# Questions for a nanobody: changing one surface to suit another

The target is a condensation domain-containing protein from *Granulicella mallensis*, or possibly one domain of it.

Target sequence: MQQSAEKSIWIGMAAVKPRPGSETLSGSVSGAFVNVLTWASDSFEFREKAKELMDYLALDLIGVEDEEPLSERQKTGDMEPDITQIALEMKDNLRSIRYTTFHTWTETNA

Starting nanobody, numbered straight along the chain: QVQLQESGGGLVQAGGSLRLSCAASGNTKYTKFIGWYRQAPGKEREFVAAIFREGETLYADSVKGRFTISRDNAKNTVYLQMNSLKPEDTAVYYCASFFPFYWGQGTQVTVSS

Every structure and every verdict here is computed, with binding judged from modelled complexes and how well their interfaces score; nothing has been measured.

## 1. K29S

Would ordering K29S give us a better binder than the starting design? No, a worse one is predicted, so the start remains the best design so far. K29 sits in CDR1, where its positive charge forms a salt bridge with the target's E68. Serine is short and uncharged, so the likely cost is that charge pairing. The model finds no settled placement for the variant, so its own contacts can't be read.

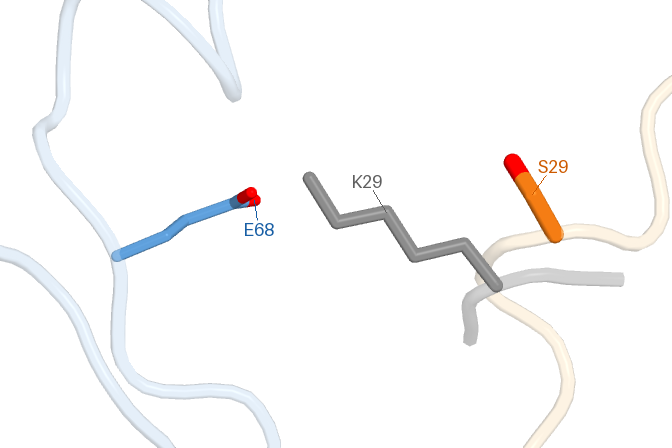
Close-up of K29S near target residue E68, with the old side chain in gray, the new one in orange and the target in blue. These views use one predicted model apiece and draw its polar contacts as dashes; the text counts only contacts that most of the models share.

## 2. Y30F and F52D

What happens to affinity for the target when Y30F and F52D go in together? It is predicted to fall, and the start is kept. In CDR1, Y30 lies against the target's D66, E68, R73 and T76 and hydrogen-bonds to E68 and R73; phenylalanine has no hydroxyl to do that. In CDR2, F52 covers A15, G63 and E65, and aspartate would bring a negative charge towards E65. That clash of charge is a plausible reason, but the pair is not separated and the variant's placement is unsettled.

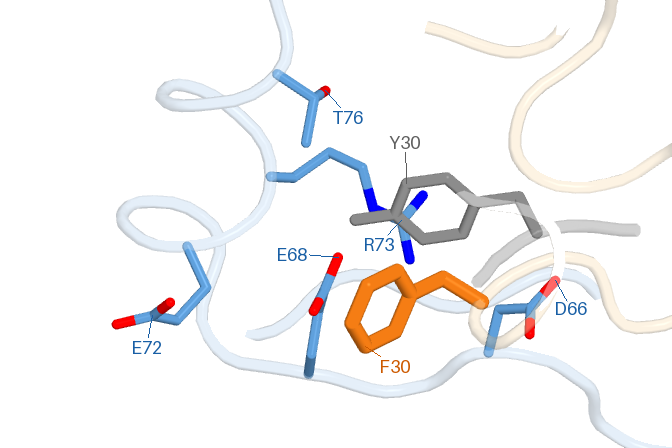
Close-up of Y30F, laid onto the earlier design's pose, with target residues D66, E68, E72, R73 and T76.

## 3. A50L, F98L and F101L

Are A50L, F98L and F101L expected to enhance affinity or reduce it? To reduce it, so the best design so far is still the start. A50, in CDR2, only grazes the target's F33. In CDR3, F98 rests on M13 and F33, while F101 covers H103 and hydrogen-bonds to E80 through its backbone. Leucine is greasy but not aromatic, so poorer contact with F33 and H103 may be the problem. No reliable pose emerges to show which mutation matters most.

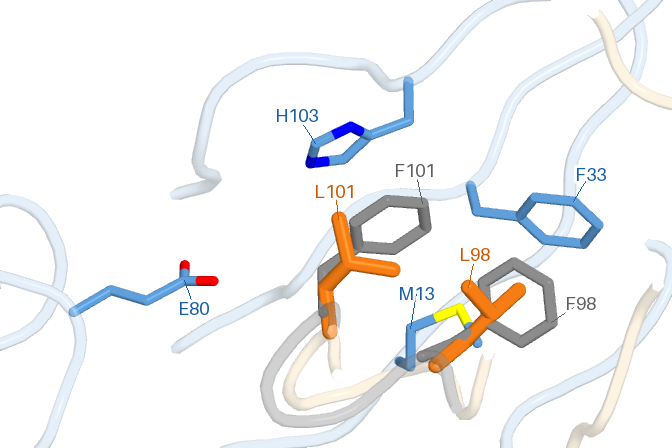
Close-up of F98L and F101L, laid onto the earlier design's pose, with target residues M13, F33, E80 and H103.

## 4. F33W, F99M and P100Y

Will F33W, F99M and P100Y let the binder engage the target more strongly? Less strongly, by prediction, and the start stays in place. The binder's F33, in CDR1, fits against the target's M13, F33 and E65. In CDR3, F99 touches I11, R73 and M79, and P100 has only slight contact with E80. Tryptophan and tyrosine are both bulkier than what they replace, so crowding is possible. The model can't place this variant dependably, so that remains a guess.

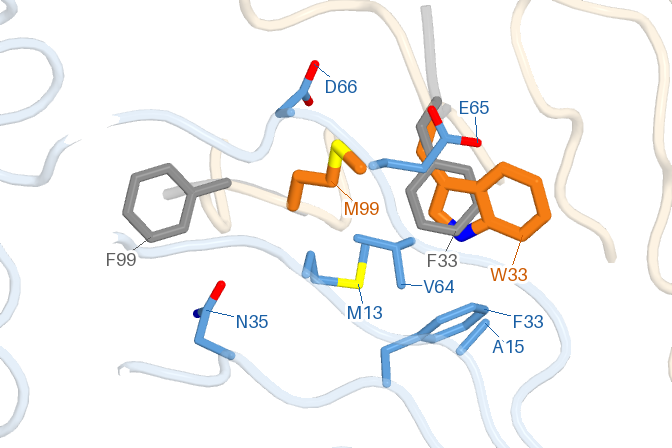
Close-up of F99M and F33W, laid onto the earlier design's pose, with target residues M13, A15, F33, N35, V64, E65 and D66.

## 5. F101Q

Could F101Q, on its own, cost the binder some of its grip on the target? Yes, the predicted grip loosens, and the start is retained. In this pose, F101 covers the target's H103 with its ring, while its backbone hydrogen-bonds to E80. Glutamine is polar and has no ring, so it probably makes a poorer partner for H103 here. Again, the variant's own arrangement is too uncertain to read.

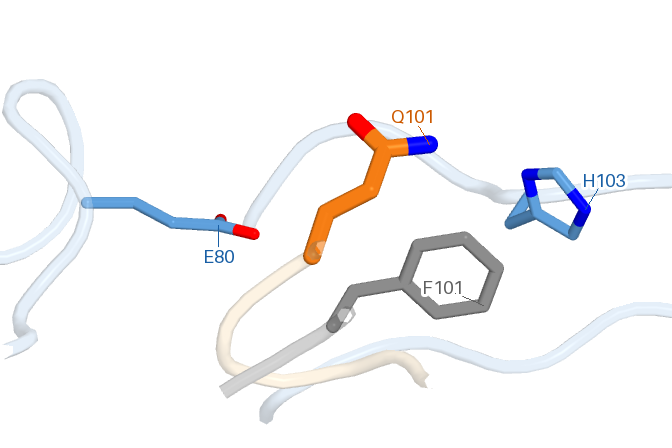
Close-up of F101Q with target residues E80 and H103.

## 6. F98Y and P100F

Would ordering F98Y and P100F, both in CDR3, give us a better binder? Yes, a far better one is predicted, and both mutations are carried forward. The binder shifts on the target. Where F98 touched M13 and F33, Y98 now hydrogen-bonds to E68, R73 and T76 and lies against R73 and D78. P100 made only slight contact with E80; F100 covers F33 and H103. F99 also moves onto M13, F33 and V34, while Y30 gives up D66 and R73. Tyrosine's hydroxyl seems to suit the polar patch, but the two mutations can't be credited separately.

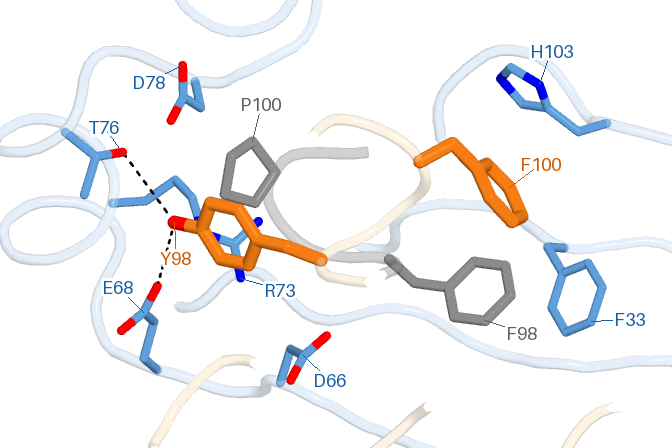
Close-up of F98Y and P100F, with the old binder laid onto the new pose and target residues F33, D66, E68, R73, T76, D78 and H103.

## 7. Y30W, F33W and F99L

What happens to affinity when this new design takes Y30W, F33W and F99L? It is predicted to fall a long way, so the best design so far is unchanged. Y30 now touches E68 and T76, and the binder's F33 still meets M13, F33 and E65. F99 has become a hub, reaching M13, F33, V34, N35, E80 and H103. Leucine is smaller and lacks the ring, so it may not fill that role. With no trustworthy pose, the three mutations can't be told apart.

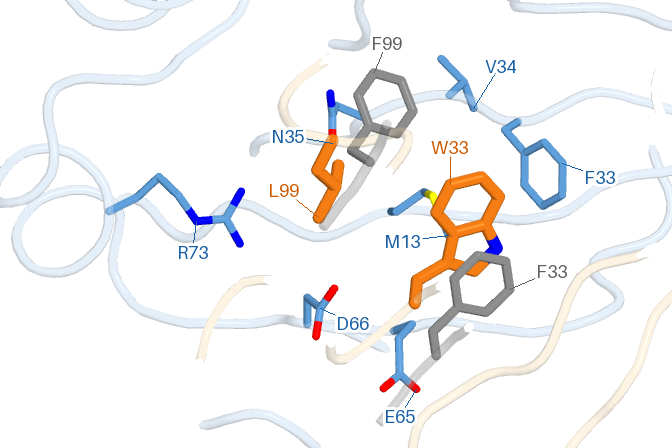
Close-up of F99L and F33W with target residues M13, F33, V34, N35, E65, D66 and R73.

## 8. Y30S and F52I

Are Y30S and F52I expected to be affinity-enhancing or affinity-reducing? Strongly reducing, and neither is kept. Y30 lies along E68 and T76; F52 covers A15, G63 and E65. Both replacements give up an aromatic ring, and lost contact area is the likely reason. The model doesn't settle on a position for the variant, so the split between the two stays open.

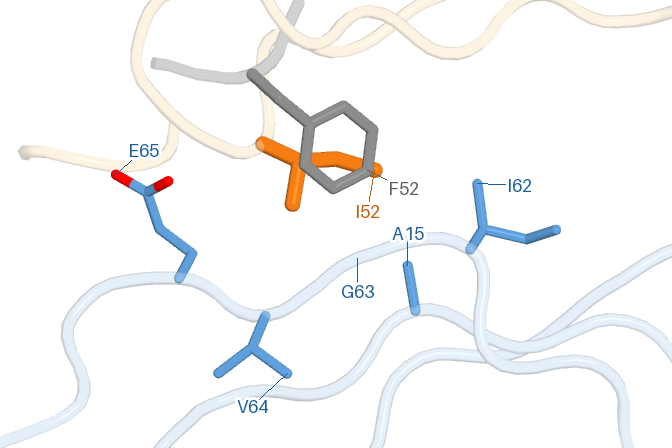
Close-up of F52I with target residues A15, I62, G63, V64 and E65.

## 9. L58Q, Y98I and F101A

Will L58Q, Y98I and F101A let the binder engage the target more strongly? Far less strongly, according to the prediction, so all three are dropped. L58, in CDR2, sits against the target's F33 and W105. Y98 makes its hydrogen bonds to E68, R73 and T76, which isoleucine's side chain cannot. F101 now covers D78, M79 and E80, and alanine offers little to replace it. Lost polar contact at 98 is one plausible factor among three, and the variant has no dependable pose to check.

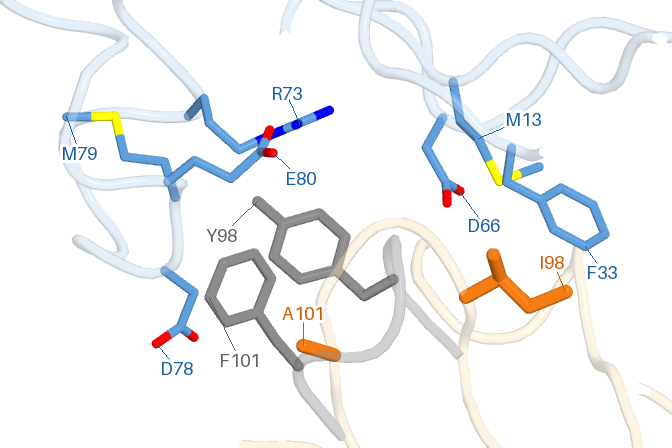
Close-up of Y98I and F101A, laid onto the earlier design's pose, with target residues M13, F33, D66, R73, D78, M79 and E80.

## 10. Y30H, Y98E and F101Y

Could Y30H, Y98E and F101Y cost the binder some of its grip? Yes, a great deal of it is predicted to go, and the best design so far stands. Y30 touches E68 and T76, Y98 works among E68, R73, T76 and D78, and F101 covers D78, M79 and E80. Glutamate at 98 brings a negative charge near the acidic E68 and D78, so repulsion may contribute. The placement is unclear, and the shares of the three are unknown.

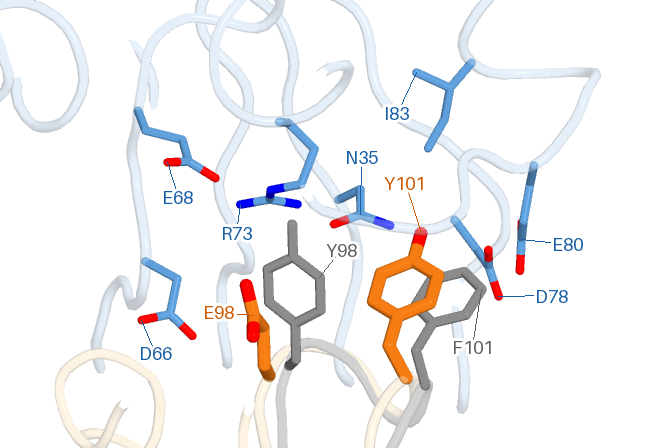
Close-up of Y98E and F101Y with target residues N35, D66, E68, R73, D78, E80 and I83.

## 11. K32G, R53S and F101Q

Would ordering K32G, R53S and F101Q give us a better binder? Yes, a better one is predicted, and all three are carried forward. In CDR1, position 32 has only marginal contact with E65 before and after. In CDR2, R53 has salt bridges with E65 and E67 but sits near the like-charged R47. S53 keeps the backbone hydrogen bond to E65 and adds one from its side chain, while the binder's E54 now pairs with R47. Q101 swaps contact with D78, M79 and E80 for a side-chain hydrogen bond to D78's backbone. Relief of the charge clash at R47 may help, though no mutation is isolated. Note that F101Q failed alone in the earlier pose, so context matters.

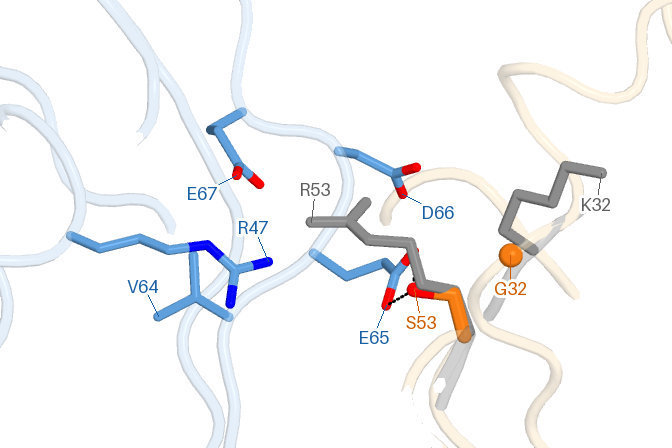
Close-up of R53S and K32G with target residues R47, V64, E65, D66 and E67.

## 12. F33Y and Y98E

What happens to affinity when F33Y and Y98E are introduced? A steep fall is predicted, and neither is adopted. The binder's F33 meets M13, F33 and E65. Y98 now lies across D66, E68, R73 and T76, hydrogen-bonding to the last three. Glutamate there faces two target acids, so repulsion is again a reasonable suspicion. The variant has no clear pose, and F33Y may share the blame.

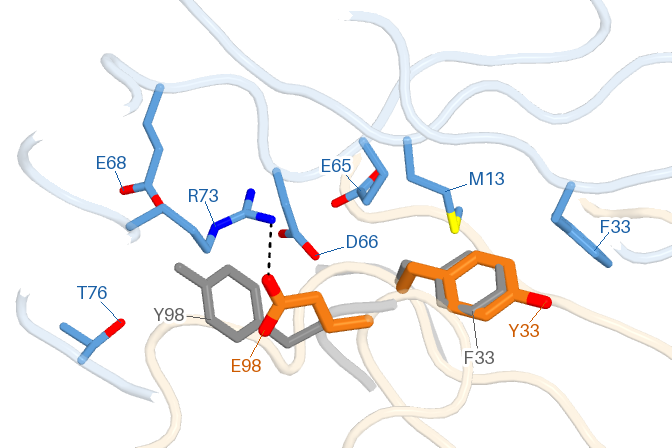
Close-up of Y98E and F33Y with target residues M13, F33, E65, D66, E68, R73 and T76.

## 13. Y98S and F100L

Are Y98S and F100L expected to enhance affinity or reduce it? To reduce it, so the best design so far holds. This time the contacts are readable. S98 keeps only D66, which it touches and hydrogen-bonds, losing E68, R73 and T76. L100 stays on H103 but leaves F33. Y30 moves over D66, E68 and R73, yet F52 lets go of M13 and E65. Serine is probably too small to cover what tyrosine covers, though L100 may contribute.

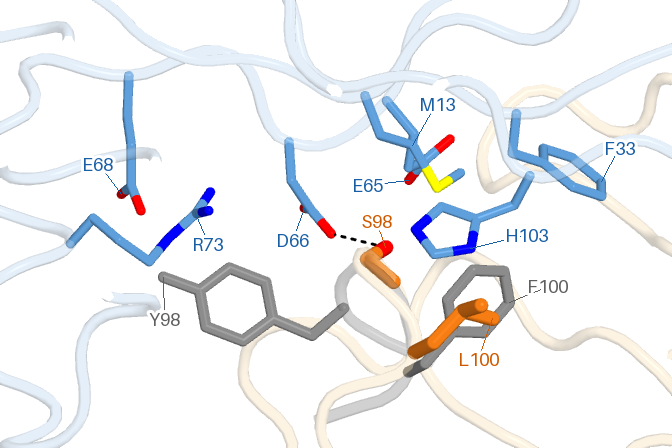
Close-up of Y98S and F100L with target residues M13, F33, E65, D66, E68, R73 and H103.

## 14. Y30R, Y98E and Y102S

Will Y30R, Y98E and Y102S let the binder engage the target more strongly? Far less strongly, the model predicts, and all are rejected. R30 does gain a salt bridge with E68 and a hydrogen bond to T76, but it sits near the like-charged R73. E98 retains only a trace of contact with D66, and S102, in CDR3, loses Y102's faint touch on T76. The E54 pairing with R47 and the Q101 hydrogen bond also vanish. Losing Y98's broad contact likely outweighs the new salt bridge, but the mutations arrive together.

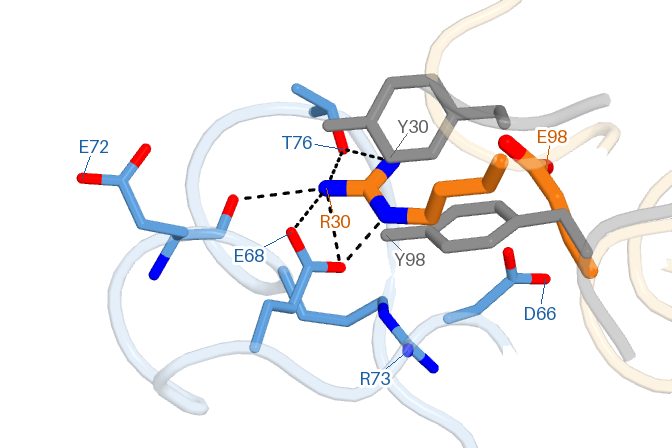
Close-up of Y30R and Y98E with target residues D66, E68, E72, R73 and T76.

## 15. F33Y and E54Y

Could F33Y and E54Y cost the binder some of its grip? Yes, a large loss is predicted, and the design is left as it was. Yet Y33 keeps the same neighbours as F33: M13, F33 and E65. In CDR2, E54 trades its salt bridge with R47 for a side-chain hydrogen bond to V64's backbone. These contacts don't explain so large a drop, nor say which mutation causes it.

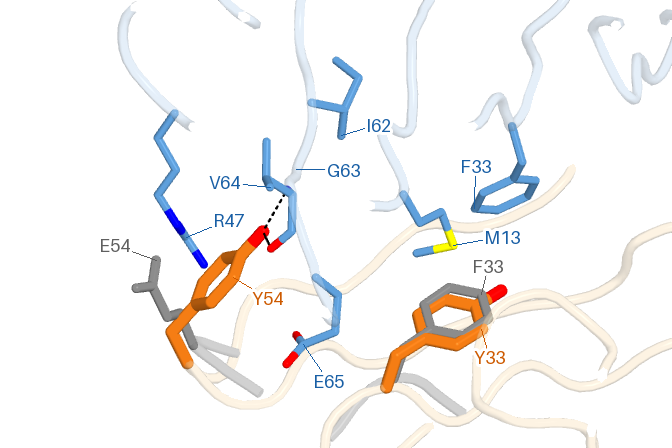
Close-up of F33Y and E54Y with target residues M13, F33, R47, I62, G63, V64 and E65.

## 16. S53D

Would ordering S53D, a single mutation, give us a better binder? No, a far worse one is predicted, and S53 stays. Aspartate keeps the backbone hydrogen bond to E65 but loses the one from the side chain, and its negative charge now sits close to E65's. Repulsion is the likely reason. Y98 also loses its hydrogen bond to T76.

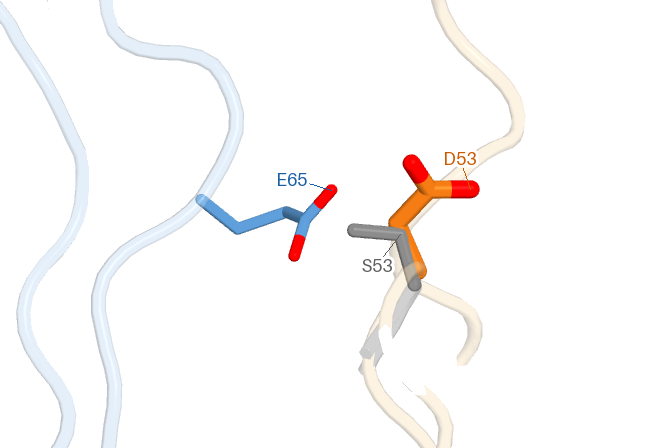
Close-up of S53D with target residue E65.

## 17. L58F

What happens to affinity when L58F is introduced alone? It is predicted to rise, and F58 is carried forward. L58 touches the target's F33 and W105; F58 keeps both and adds A15 and I62. A larger, aromatic side chain probably suits this greasy surface better. Nearby, A50 and F52 now meet F33, and K29 gains a salt bridge with E72. Y98 does give up its hydrogen bond to T76.

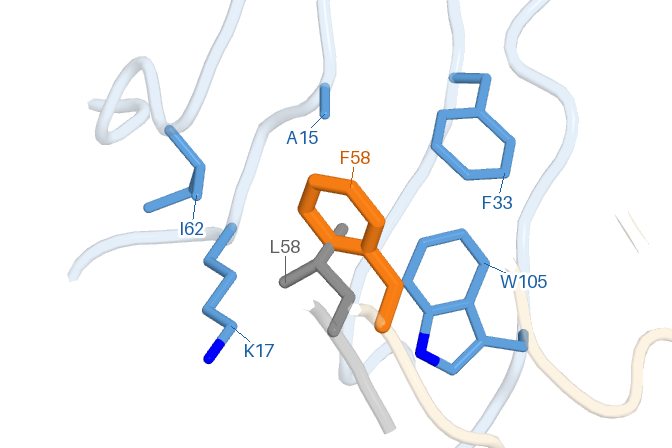
Close-up of L58F with target residues A15, K17, F33, I62 and W105.

## 18. E54D and F99V

Are E54D and F99V expected to be affinity-enhancing or affinity-reducing? Strongly reducing, so neither is kept. E54 has only light contact with R47 and E65 by now, and D54 has none that lasts. F99 spans M13, V34, N35, E80 and H103, whereas V99 reaches only R73. Valine is probably too small for this spot. Y30 picks up E68 and R73, but K29 loses its salt bridge with E72. The pairing leaves some doubt about E54D's share.

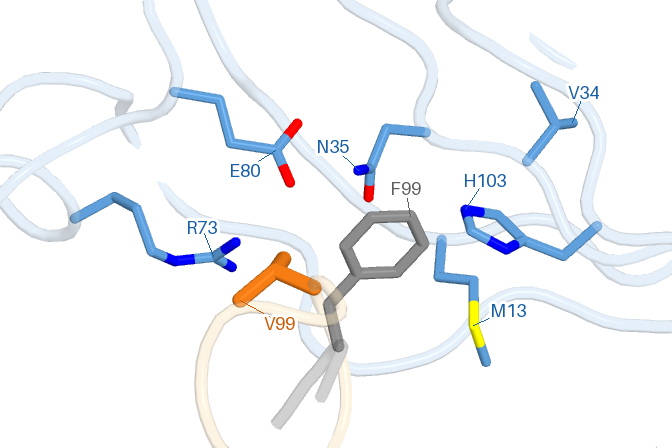
Close-up of F99V with target residues M13, V34, N35, R73, E80 and H103.

## The best design overall

The best design overall is the one that gained L58F. It carries K32G, R53S, L58F, F98Y, P100F and F101Q, and is predicted to bind far better than the start.

Final sequence: QVQLQESGGGLVQAGGSLRLSCAASGNTKYTGFIGWYRQAPGKEREFVAAIFSEGETFYADSVKGRFTISRDNAKNTVYLQMNSLKPEDTAVYYCASYFFQYWGQGTQVTVSS

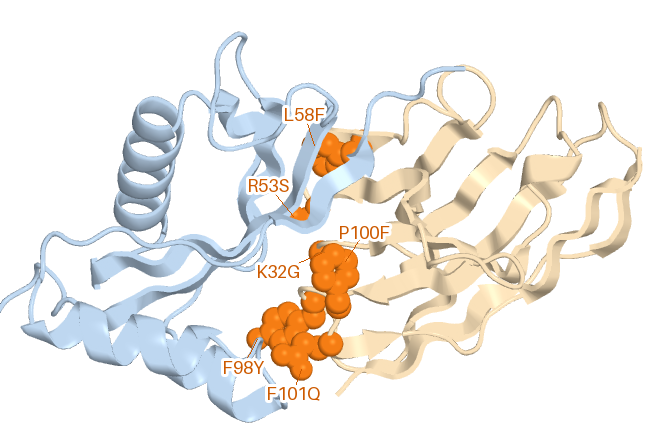
The whole final complex, with the target in pale blue, the binder in pale orange and the side chains that differ from the start as orange spheres.

## What this target wants from a binder

The predictions favor aromatic side chains over the target's greasy surface around M13, A15, F33, I62, W105 and H103. F58 has the clearest support, since L58F was tested alone. F33, F52, F99 and F100 appear to belong there too: every replacement tried at those positions in designs that held them did worse, though always alongside other mutations.

Beside that surface lies a charged patch: D66, E68, E72 and R73. Here the predictions favor tyrosine at 98, which combines a ring with a hydroxyl, and a positive charge at 29. Glutamate at 98 did far worse each time, always in company. Y30 also looks worth keeping, with the same doubt.

Near E65, a small, neutral, polar residue such as S53 is favored, and S53D alone argues against adding negative charge. Position 101 depends on the pose: glutamine did worse alone at first, then formed part of a better design once the binder had shifted.

What to avoid, then, is acid facing the target's acids, and small or non-aromatic replacements where a ring covers the greasy surface.